# Tuning a minibinder against the toxin RelE

The target is the addiction module toxin RelE from Bacteroidota.

Target sequence: MESFTLKQIDEIEGKQKIYKLEIDDKCLFDDFEDEIEKRGQYSDELATIYAHIEDFANNKTLPQTKFRILNKGVKNDKIKEYEFKSKHLRIYGIKAPSGQIIIMGGYKKTQKKDINRLKNIKAIYIKTL

Starting minibinder: GSAEELIEELRRDFIRRMKEFGMEDRAEANLPEFLREVRAAIARQEAAARARGEDPAEVPPDERAVRAAALVALHRVVRQERRRRKREARRQ

Folding the sequences together gives this model.
Amino acid sequence: MESFTLKQIDEIEGKQKIYKLEIDDKCLFDDFEDEIEKRGQYSDELATIYAHIEDFANNKTLPQTKFRILNKGVKNDKIKEYEFKSKHLRIYGIKAPSGQIIIMGGYKKTQKKDINRLKNIKAIYIKTL
Amino acid sequence: GSAEELIEELRRDFIRRMKEFGMEDRAEANLPEFLREVRAAIARQEAAARARGEDPAEVPPDERAVRAAALVALHRVVRQERRRRKREARRQ
Repeated sequence: MESFTLKQIDEIEGKQKIYKLEIDDKCLFDDFEDEIEKRGQYSDELATIYAHIEDFANNKTLPQTKFRILNKGVKNDKIKEYEFKSKHLRIYGIKAPSGQIIIMGGYKKTQKKDINRLKNIKAIYIKTL
Repeated sequence: GSAEELIEELRRDFIRRMKEFGMEDRAEANLPEFLREVRAAIARQEAAARARGEDPAEVPPDERAVRAAALVALHRVVRQERRRRKREARRQ
């Protein structure tokens, strides 16, 4: 059985608290950041996305080139799914009753697969609430 | 210069934030790596300006971009320290 824990990203100061999801003591978002660090690529893009997450946490409007709701207009789904975008990177989150939660990061190249993974994690996580 | 003023502000902010997170005893050890990341972000901006045919001395730093890089670096430090504390707690 999966164990889910929310950890606040305390470094992001804003009007909303931003969390990241741990699953069995592993955090997919942390793993993605570790990968970016290790490879030495896209550091500026990751920083840009962090700035947009901070804007989001401060209730600032983001243009669709930087931020997208993935399940807009889907009936009977009150849990928003969203992505922060850069040229090569995507960082995915949800708005759940428990808060604003960053679930995972990935690349534009694998976006379709990553969105399916996001939806699967969301479905399992929401059942535990 | 302006870049050095921003770096000093971010250094002070880093120490303040580490204290807020209950990690004051780890701030000195992590500060050099934090500052290297901040300076690397500035250096990348200067290289990009040169690639555009601009003089970095005449193009002010993009402070928002540098602050964002600092935020990522801070998050990495906090992430690493929390992992260390978790490993120590499990051995006990």

All structures and binding changes here are computed predictions, not measurements.

## Variant 1: I7T, A68G, V78T

The variant with I7T, A68G and V78T is a better predicted binder than the starting design. In the binder's third helix, Thr78 keeps valine's packing against target Glu11 and adds a hydrogen bond, as suits a hydroxyl beside a carboxylate. Ala68 rests on target Ala47, whereas Gly68 only grazes that patch. Position 7 makes no lasting contact. The hydrogen bond may help, though no mutation is tested alone. This becomes the working design.

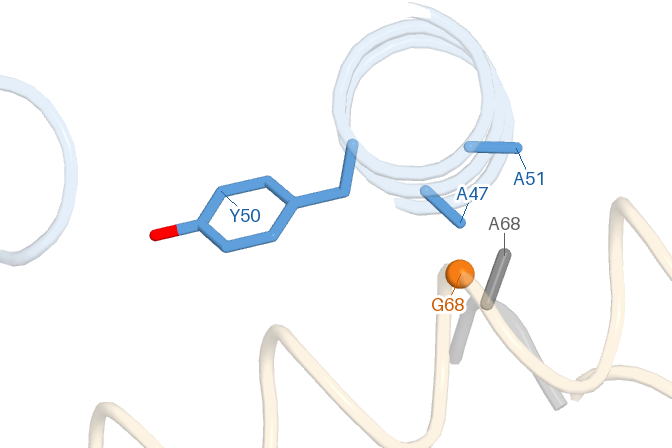
A68G beside target Ala47, Tyr50 and Ala51, with the old side chain gray, the new residue orange and target residues blue. These views use one predicted model apiece and draw its polar contacts as dashes; the text goes by what most predictions agree on, which may be fewer bonds.

## Variant 2: F21V, R64E

Introduce F21V and R64E and you get a large decline in predicted binding. In the first helix, Phe21 lies against target Asp10 and Glu11, which the smaller valine scarcely reaches. Reversing the charge at position 64 removes a salt bridge to target Asp55. Either loss could matter, and both mutations are dropped.

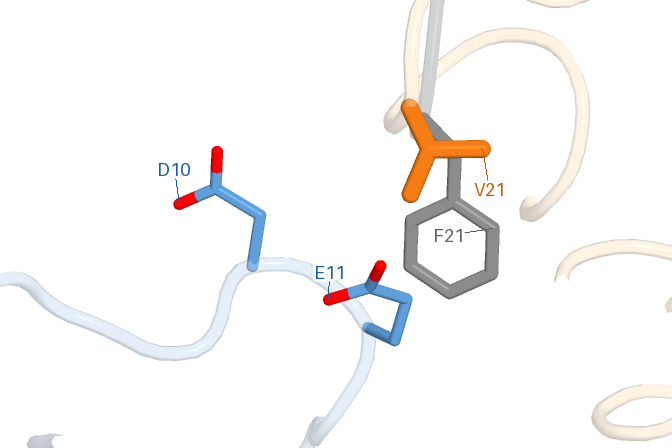
F21V near target Asp10 and Glu11, with the old binder laid onto the new pose.

## Variant 3: F21V, H75R, R79M

For F21V, H75R and R79M, the predicted verdict is a large loss. Binder His75 hydrogen-bonds to target Lys20, Glu33 and Tyr50. Arginine there forms salt bridges, but leaves target Phe29 and puts positive charge beside Lys20. Neutral Met79 loses Arg79's bridges to target Glu33 and Asp34, while Val21 gives up packing on target Glu11. The new bridges apparently cannot compensate, and the working design stands.

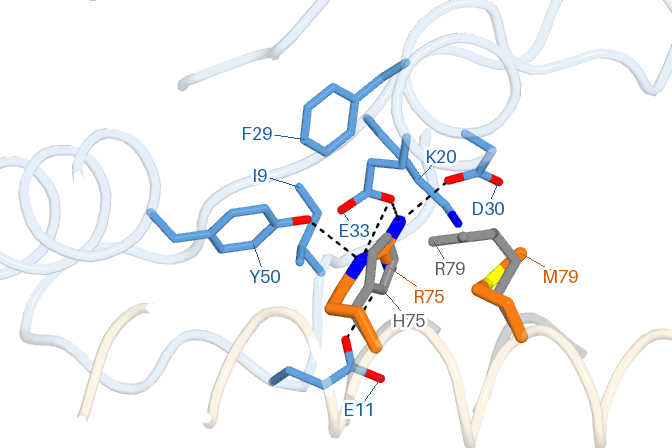
H75R and R79M among target Lys20, Phe29, Asp30, Glu33 and Tyr50.

## Variant 4: L71E, R76E, R79K

When you put L71E, R76E and R79K into the binder, predicted affinity falls sharply. No reliable pose emerges, so only the old contacts offer clues. Leu71 sits against target Glu11 and Tyr50, while Arg76 and Arg79 pair with target Glu37, Glu33 and Asp34. Two new glutamates would probably be repelled by this acidic surface. None of the mutations is kept.

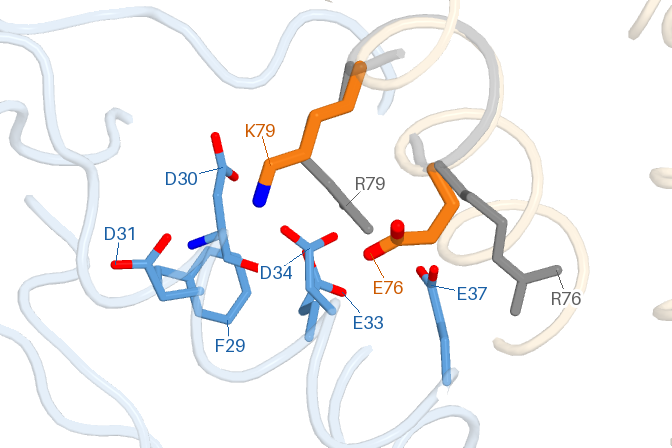
R79K and R76E laid onto the earlier pose, near target Asp30, Glu33, Asp34 and Glu37.

## Variant 5: M23L, E37K

With M23L and E37K, the modelled interaction gains strength over the working design. Both lie in the second helix, where neither original residue steadily touches the target. Leu23 stays uninvolved, but binder Lys37 forms a salt bridge with target Glu37, and binder Arg76 shifts its bridge from that residue to target Asp34. Better charge matching is a plausible explanation. Both mutations carry forward.

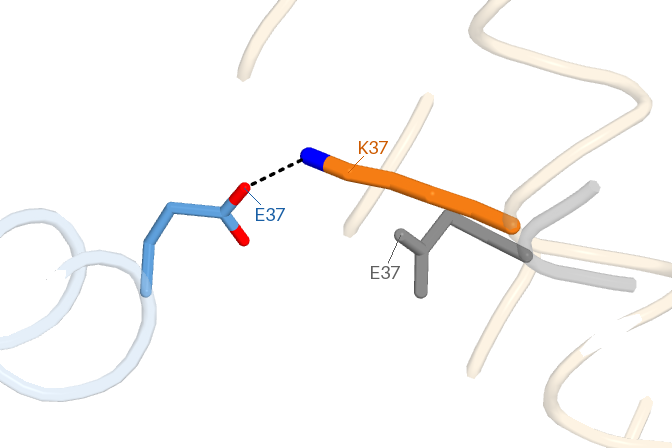
The binder's E37K beside target Glu37.

## Variant 6: L74F, H75R, R79K

For the binder carrying L74F, H75R and R79K, predicted association is disfavored relative to the working design. Phe74 leans on target Glu11 as leucine does, and Lys79 preserves the bridges to target Asp30, Glu33 and Asp34. Arg75 gains salt bridges but loses histidine's contact with target Phe29 and hydrogen bond to Lys20. Its bulk may fit less well, although the contacts do not settle the cause. All three are discarded.

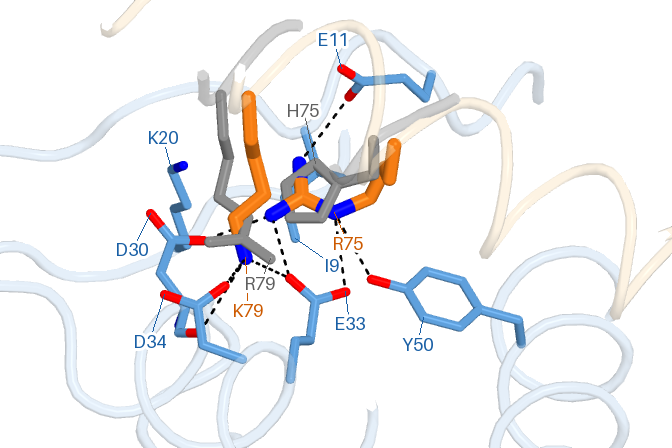
H75R and R79K with target Lys20, Asp30, Glu33, Asp34 and Tyr50.

## Variant 7: R16N, F21N, R79D

The R16N, F21N and R79D variant is a far worse predicted binder than the working design. Asp79 pairs with target Lys20, but forfeits arginine's bridges and sits near the like-charged target Asp30. Asn21 only brushes the target loop that phenylalanine covers, and Asn16 loses a faint contact with target Glu13. Charge reversal and lost packing are the likely costs. The working design stays.

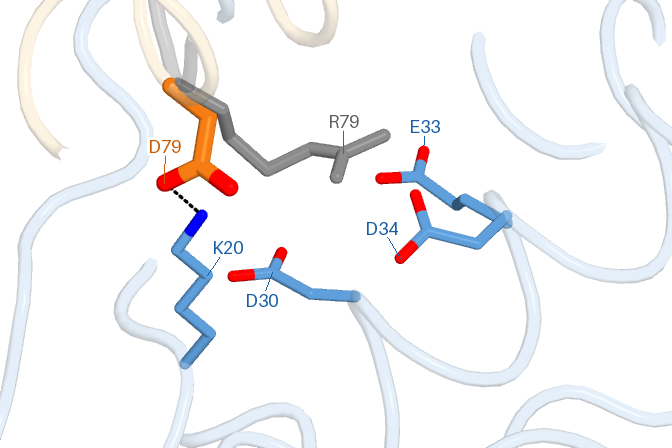
R79D among target Lys20, Asp30, Glu33 and Asp34.

## Variant 8: S2L, G68A, R79P

Introducing S2L, G68A and R79P brings a steep decline in computed binding, with no dependable pose. Ser2 has no steady target contact, and G68A restores the starting residue near target Ala47. Proline is the main suspect, since it removes Arg79's charge and tends to break helices. The set is rejected.

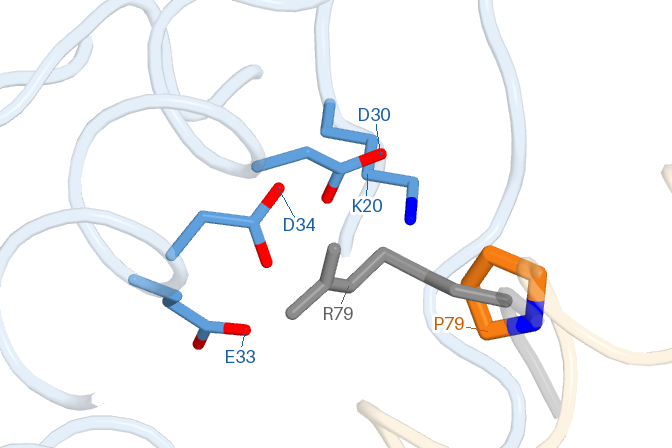
R79P laid onto the earlier pose, near target Lys20, Asp30, Glu33 and Asp34.

## Variant 9: G68R, H75F, R79Q

The computed verdict on G68R, H75F and R79Q is a heavy loss. The binder cannot be placed with confidence, so explanations are tentative. Arg68 may crowd target Ala47 and Tyr50, Phe75 lacks histidine's hydrogen-bonding nitrogens, and Gln79 has no charge to offer the target's acids. Nothing carries forward.

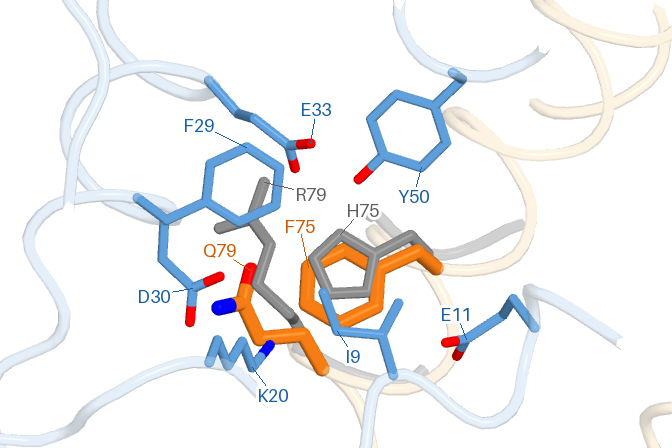
H75F and R79Q laid onto the earlier pose, near target Lys20, Asp30, Glu33 and Tyr50.

## Variant 10: H75K, T78R, R82N

Put H75K, T78R and R82N into the binder and predicted affinity roughly holds. Lys75 keeps a hydrogen bond to target Tyr50 and bridges to target Asp30 and Glu33, despite nearby Lys20. Asn82 abandons the bridges to target Asp10 and Glu11, but Arg78, one helical turn away, takes them over. Gains and losses may cancel, and the working design is retained.

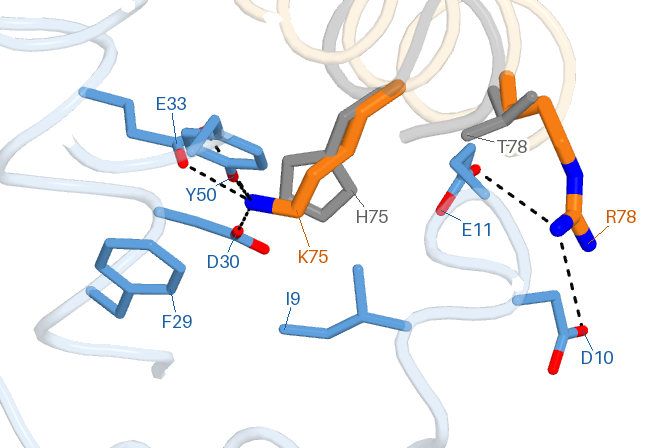
H75K and T78R with target Asp10, Glu11, Asp30, Glu33 and Tyr50.

## Variant 11: R17M, R44M, A65T

With R17M, R44M and A65T, the modelled interaction keeps about the strength of the working design. Met17 still lies against target Glu11 and Glu13, and Met44 against target Asp44, but both arginines' salt bridges and Arg17's hydrogen bonds to the target backbone vanish. Thr65, like alanine, only skims the target. Retained packing may suffice, perhaps helped by a new bridge from binder Arg16 to target Glu13. The mutations are not adopted.

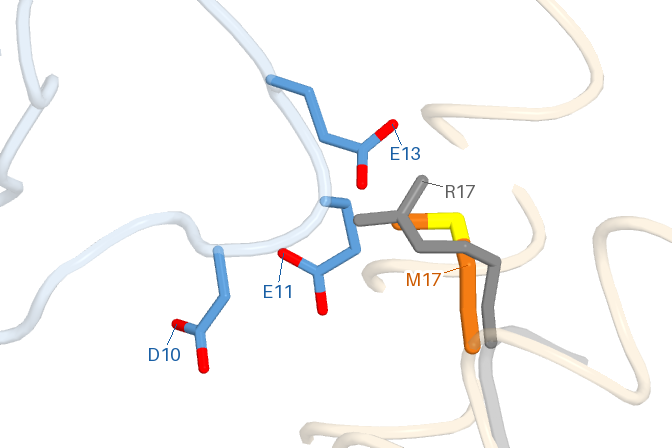
R17M beside target Asp10, Glu11 and Glu13.

## Variant 12: E20Y, H75D, R79H

For the binder carrying E20Y, H75D and R79H, predicted association is strongly disfavored, and its placement is uncertain. Tyr20 removes a negative charge near target Glu13, but Asp75 would add one near target Glu11 and Glu33. Short, mostly neutral His79 probably cannot reproduce arginine's bridges. The working design is unchanged.

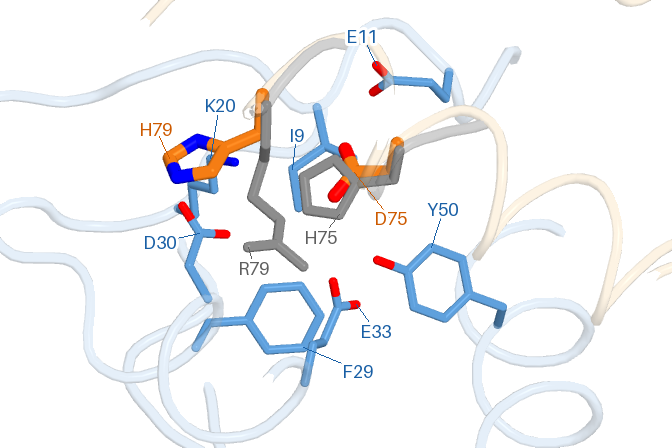
H75D and R79H laid onto the earlier pose, near target Glu11, Lys20, Asp30 and Glu33.

## Variant 13: F21L, T78V

The F21L and T78V variant is a worse predicted binder than the working design. Leu21 keeps contact with target Asp10 but not Glu11, and Val78 loses both threonine's hydrogen bond and its packing there. Binder Arg82 also loses its bridge to that glutamate. This suggests that surrounding target Glu11 matters, so Phe21 and Thr78 stay.

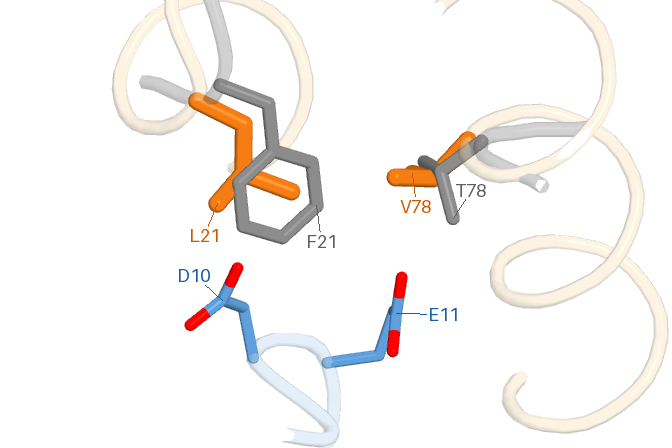
F21L and T78V beside target Asp10 and Glu11.

## Variant 14: F21V, R64E, R76A

Introduce F21V, R64E and R76A and the result is a large decline in expected binding. Val21 again loses packing on target Glu11. Glu64 touches target Ala51 but faces Asp55 with a like charge instead of a salt bridge. Ala76 loses the bridge to target Asp34 and hardly reaches Glu37. These costs probably accumulate, and the variant is set aside.

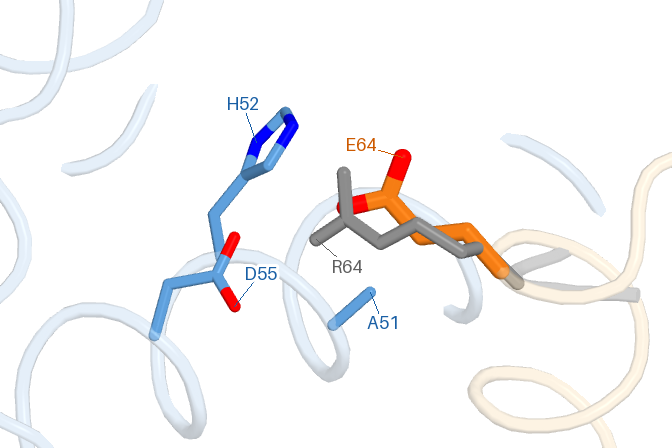
R64E near target Ala51, His52 and Asp55.

## Variant 15: F21Y, H75W, R82Y

For F21Y, H75W and R82Y, the predicted verdict is a severe loss, without a trustworthy pose. Tryptophan may be too large for histidine's place among target Lys20, Phe29 and Tyr50. Tyr21 would add a hydroxyl near target Asp10 and Glu11, and Tyr82 removes a charge that pairs with them. None is retained.

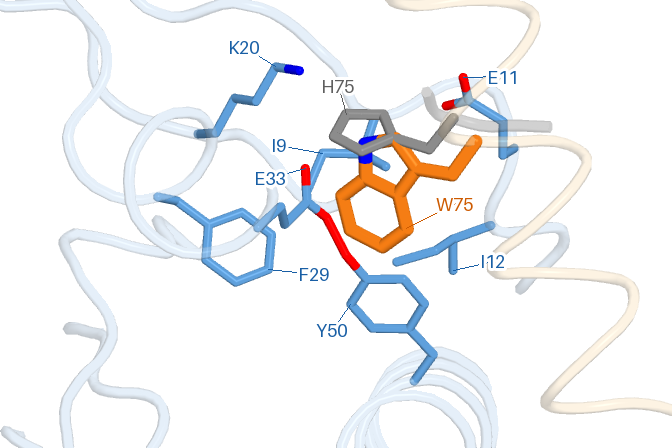
H75W laid onto the earlier pose, among target Glu11, Lys20, Phe29, Glu33 and Tyr50.

## Variant 16: E20K, R82Y

When you put E20K and R82Y into the binder, computed affinity stays about level. Lys20 turns a like-charge encounter with target Glu13 into a salt bridge. Tyr82 trades the bridges to target Asp10 and Glu11 for packing against target Lys7, and binder Arg17 loses some contact with that loop. The changes appear to balance, and the working design remains.

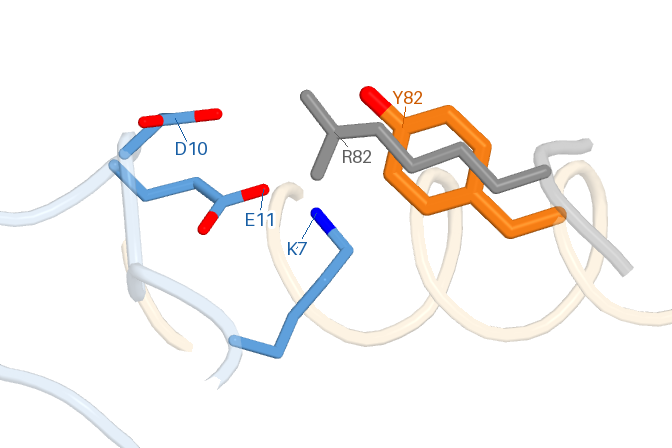
R82Y near target Lys7, Asp10 and Glu11.

## Variant 17: K37N, A65W, L74Y

With K37N, A65W and L74Y, the modelled interaction loses much strength against the working design. Unlike alanine, Trp65 packs against target Asp44, Ala47 and Thr48 and adds hydrogen bonds. Tyr74 keeps leucine's contact with target Glu11, while Asn37 loses the bridge to target Glu37. The contacts do not readily explain so large a drop: added contact need not mean a better fit. All three are dropped.

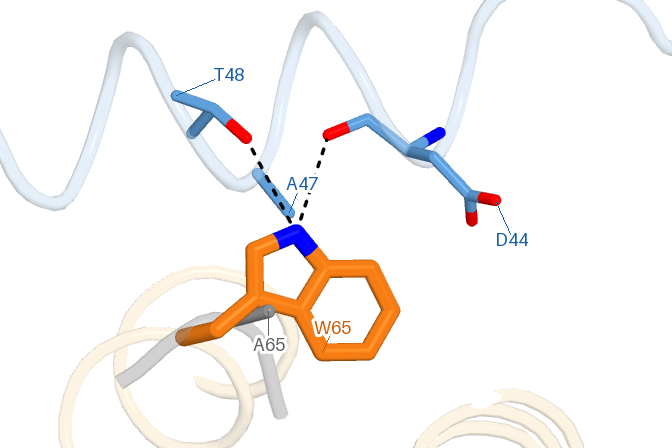
A65W beside target Asp44, Ala47 and Thr48.

## Variant 18: A40G, E63R, Q80R

For the binder carrying A40G, E63R and Q80R, predicted association is favored over the working design. None of these positions steadily touches the target, before or after. Elsewhere, binder Arg16 gains a bridge to target Glu13, and binder Arg67 gains bridges to target Glu13 and Glu54. The effect seems indirect, perhaps through added positive charge or a small shift in pose. All three are kept.

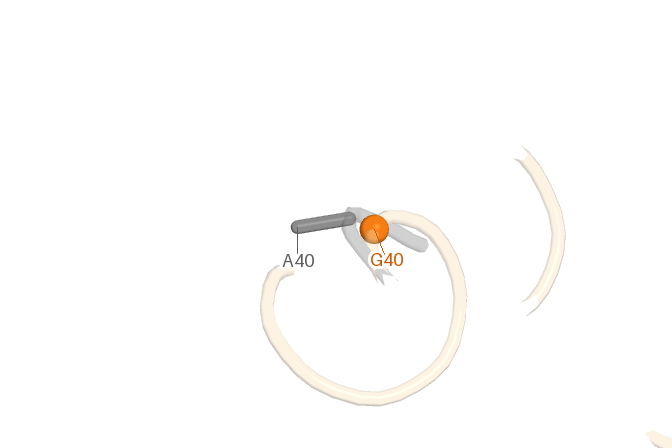
A40G, with no target residue close enough to be drawn.

## The resulting design

Variant 18 is the best overall and is predicted to bind far better than the start. It carries I7T, M23L, E37K, A40G, E63R, A68G, V78T and Q80R.

Final sequence: GSAEELTEELRRDFIRRMKEFGLEDRAEANLPEFLRKVRGAIARQEAAARARGEDPAEVPPDRRAVRGAALVALHRVTRRERRRRKREARRQ

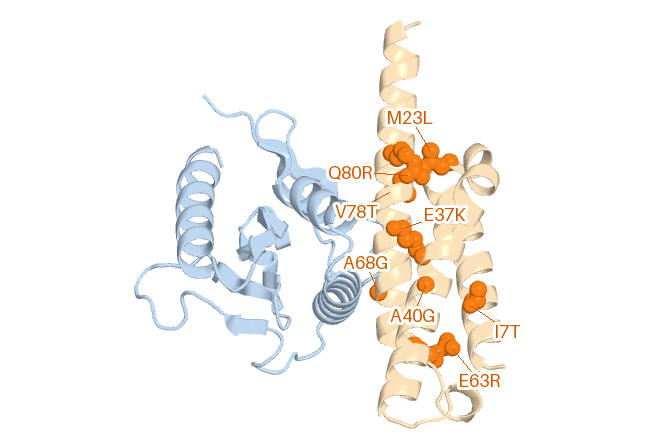
The final complex, with the target pale blue, the binder pale orange and side chains that differ from the start as orange spheres.

## What this target wants

Because every variant combines mutations, preferences at single positions are inferences. The predictions favor positive side chains facing RelE's acidic helices: binder Arg79 at target Asp30 and Asp34, Arg76 and Lys37 around target Asp34 and Glu37, and Arg64 at target Asp55. Between these, binder Leu71 and Val72 provide nonpolar packing on target Tyr50.

At binder position 75, the predictions favor a modestly sized hydrogen-bonding side chain: histidine, though lysine is tolerated in one combination. The target loop from Asp10 to Glu13 is well served by the binder's Phe21 ring, Thr78 hydroxyl and nearby positive charges. Binder Arg17, Arg44 and Arg82 appear replaceable when other contacts compensate.

The predictions argue against acids at binder positions 64, 71, 75, 76 and 79, smaller side chains at 21, large aromatics or arginine at 75, and proline or other uncharged residues at 79.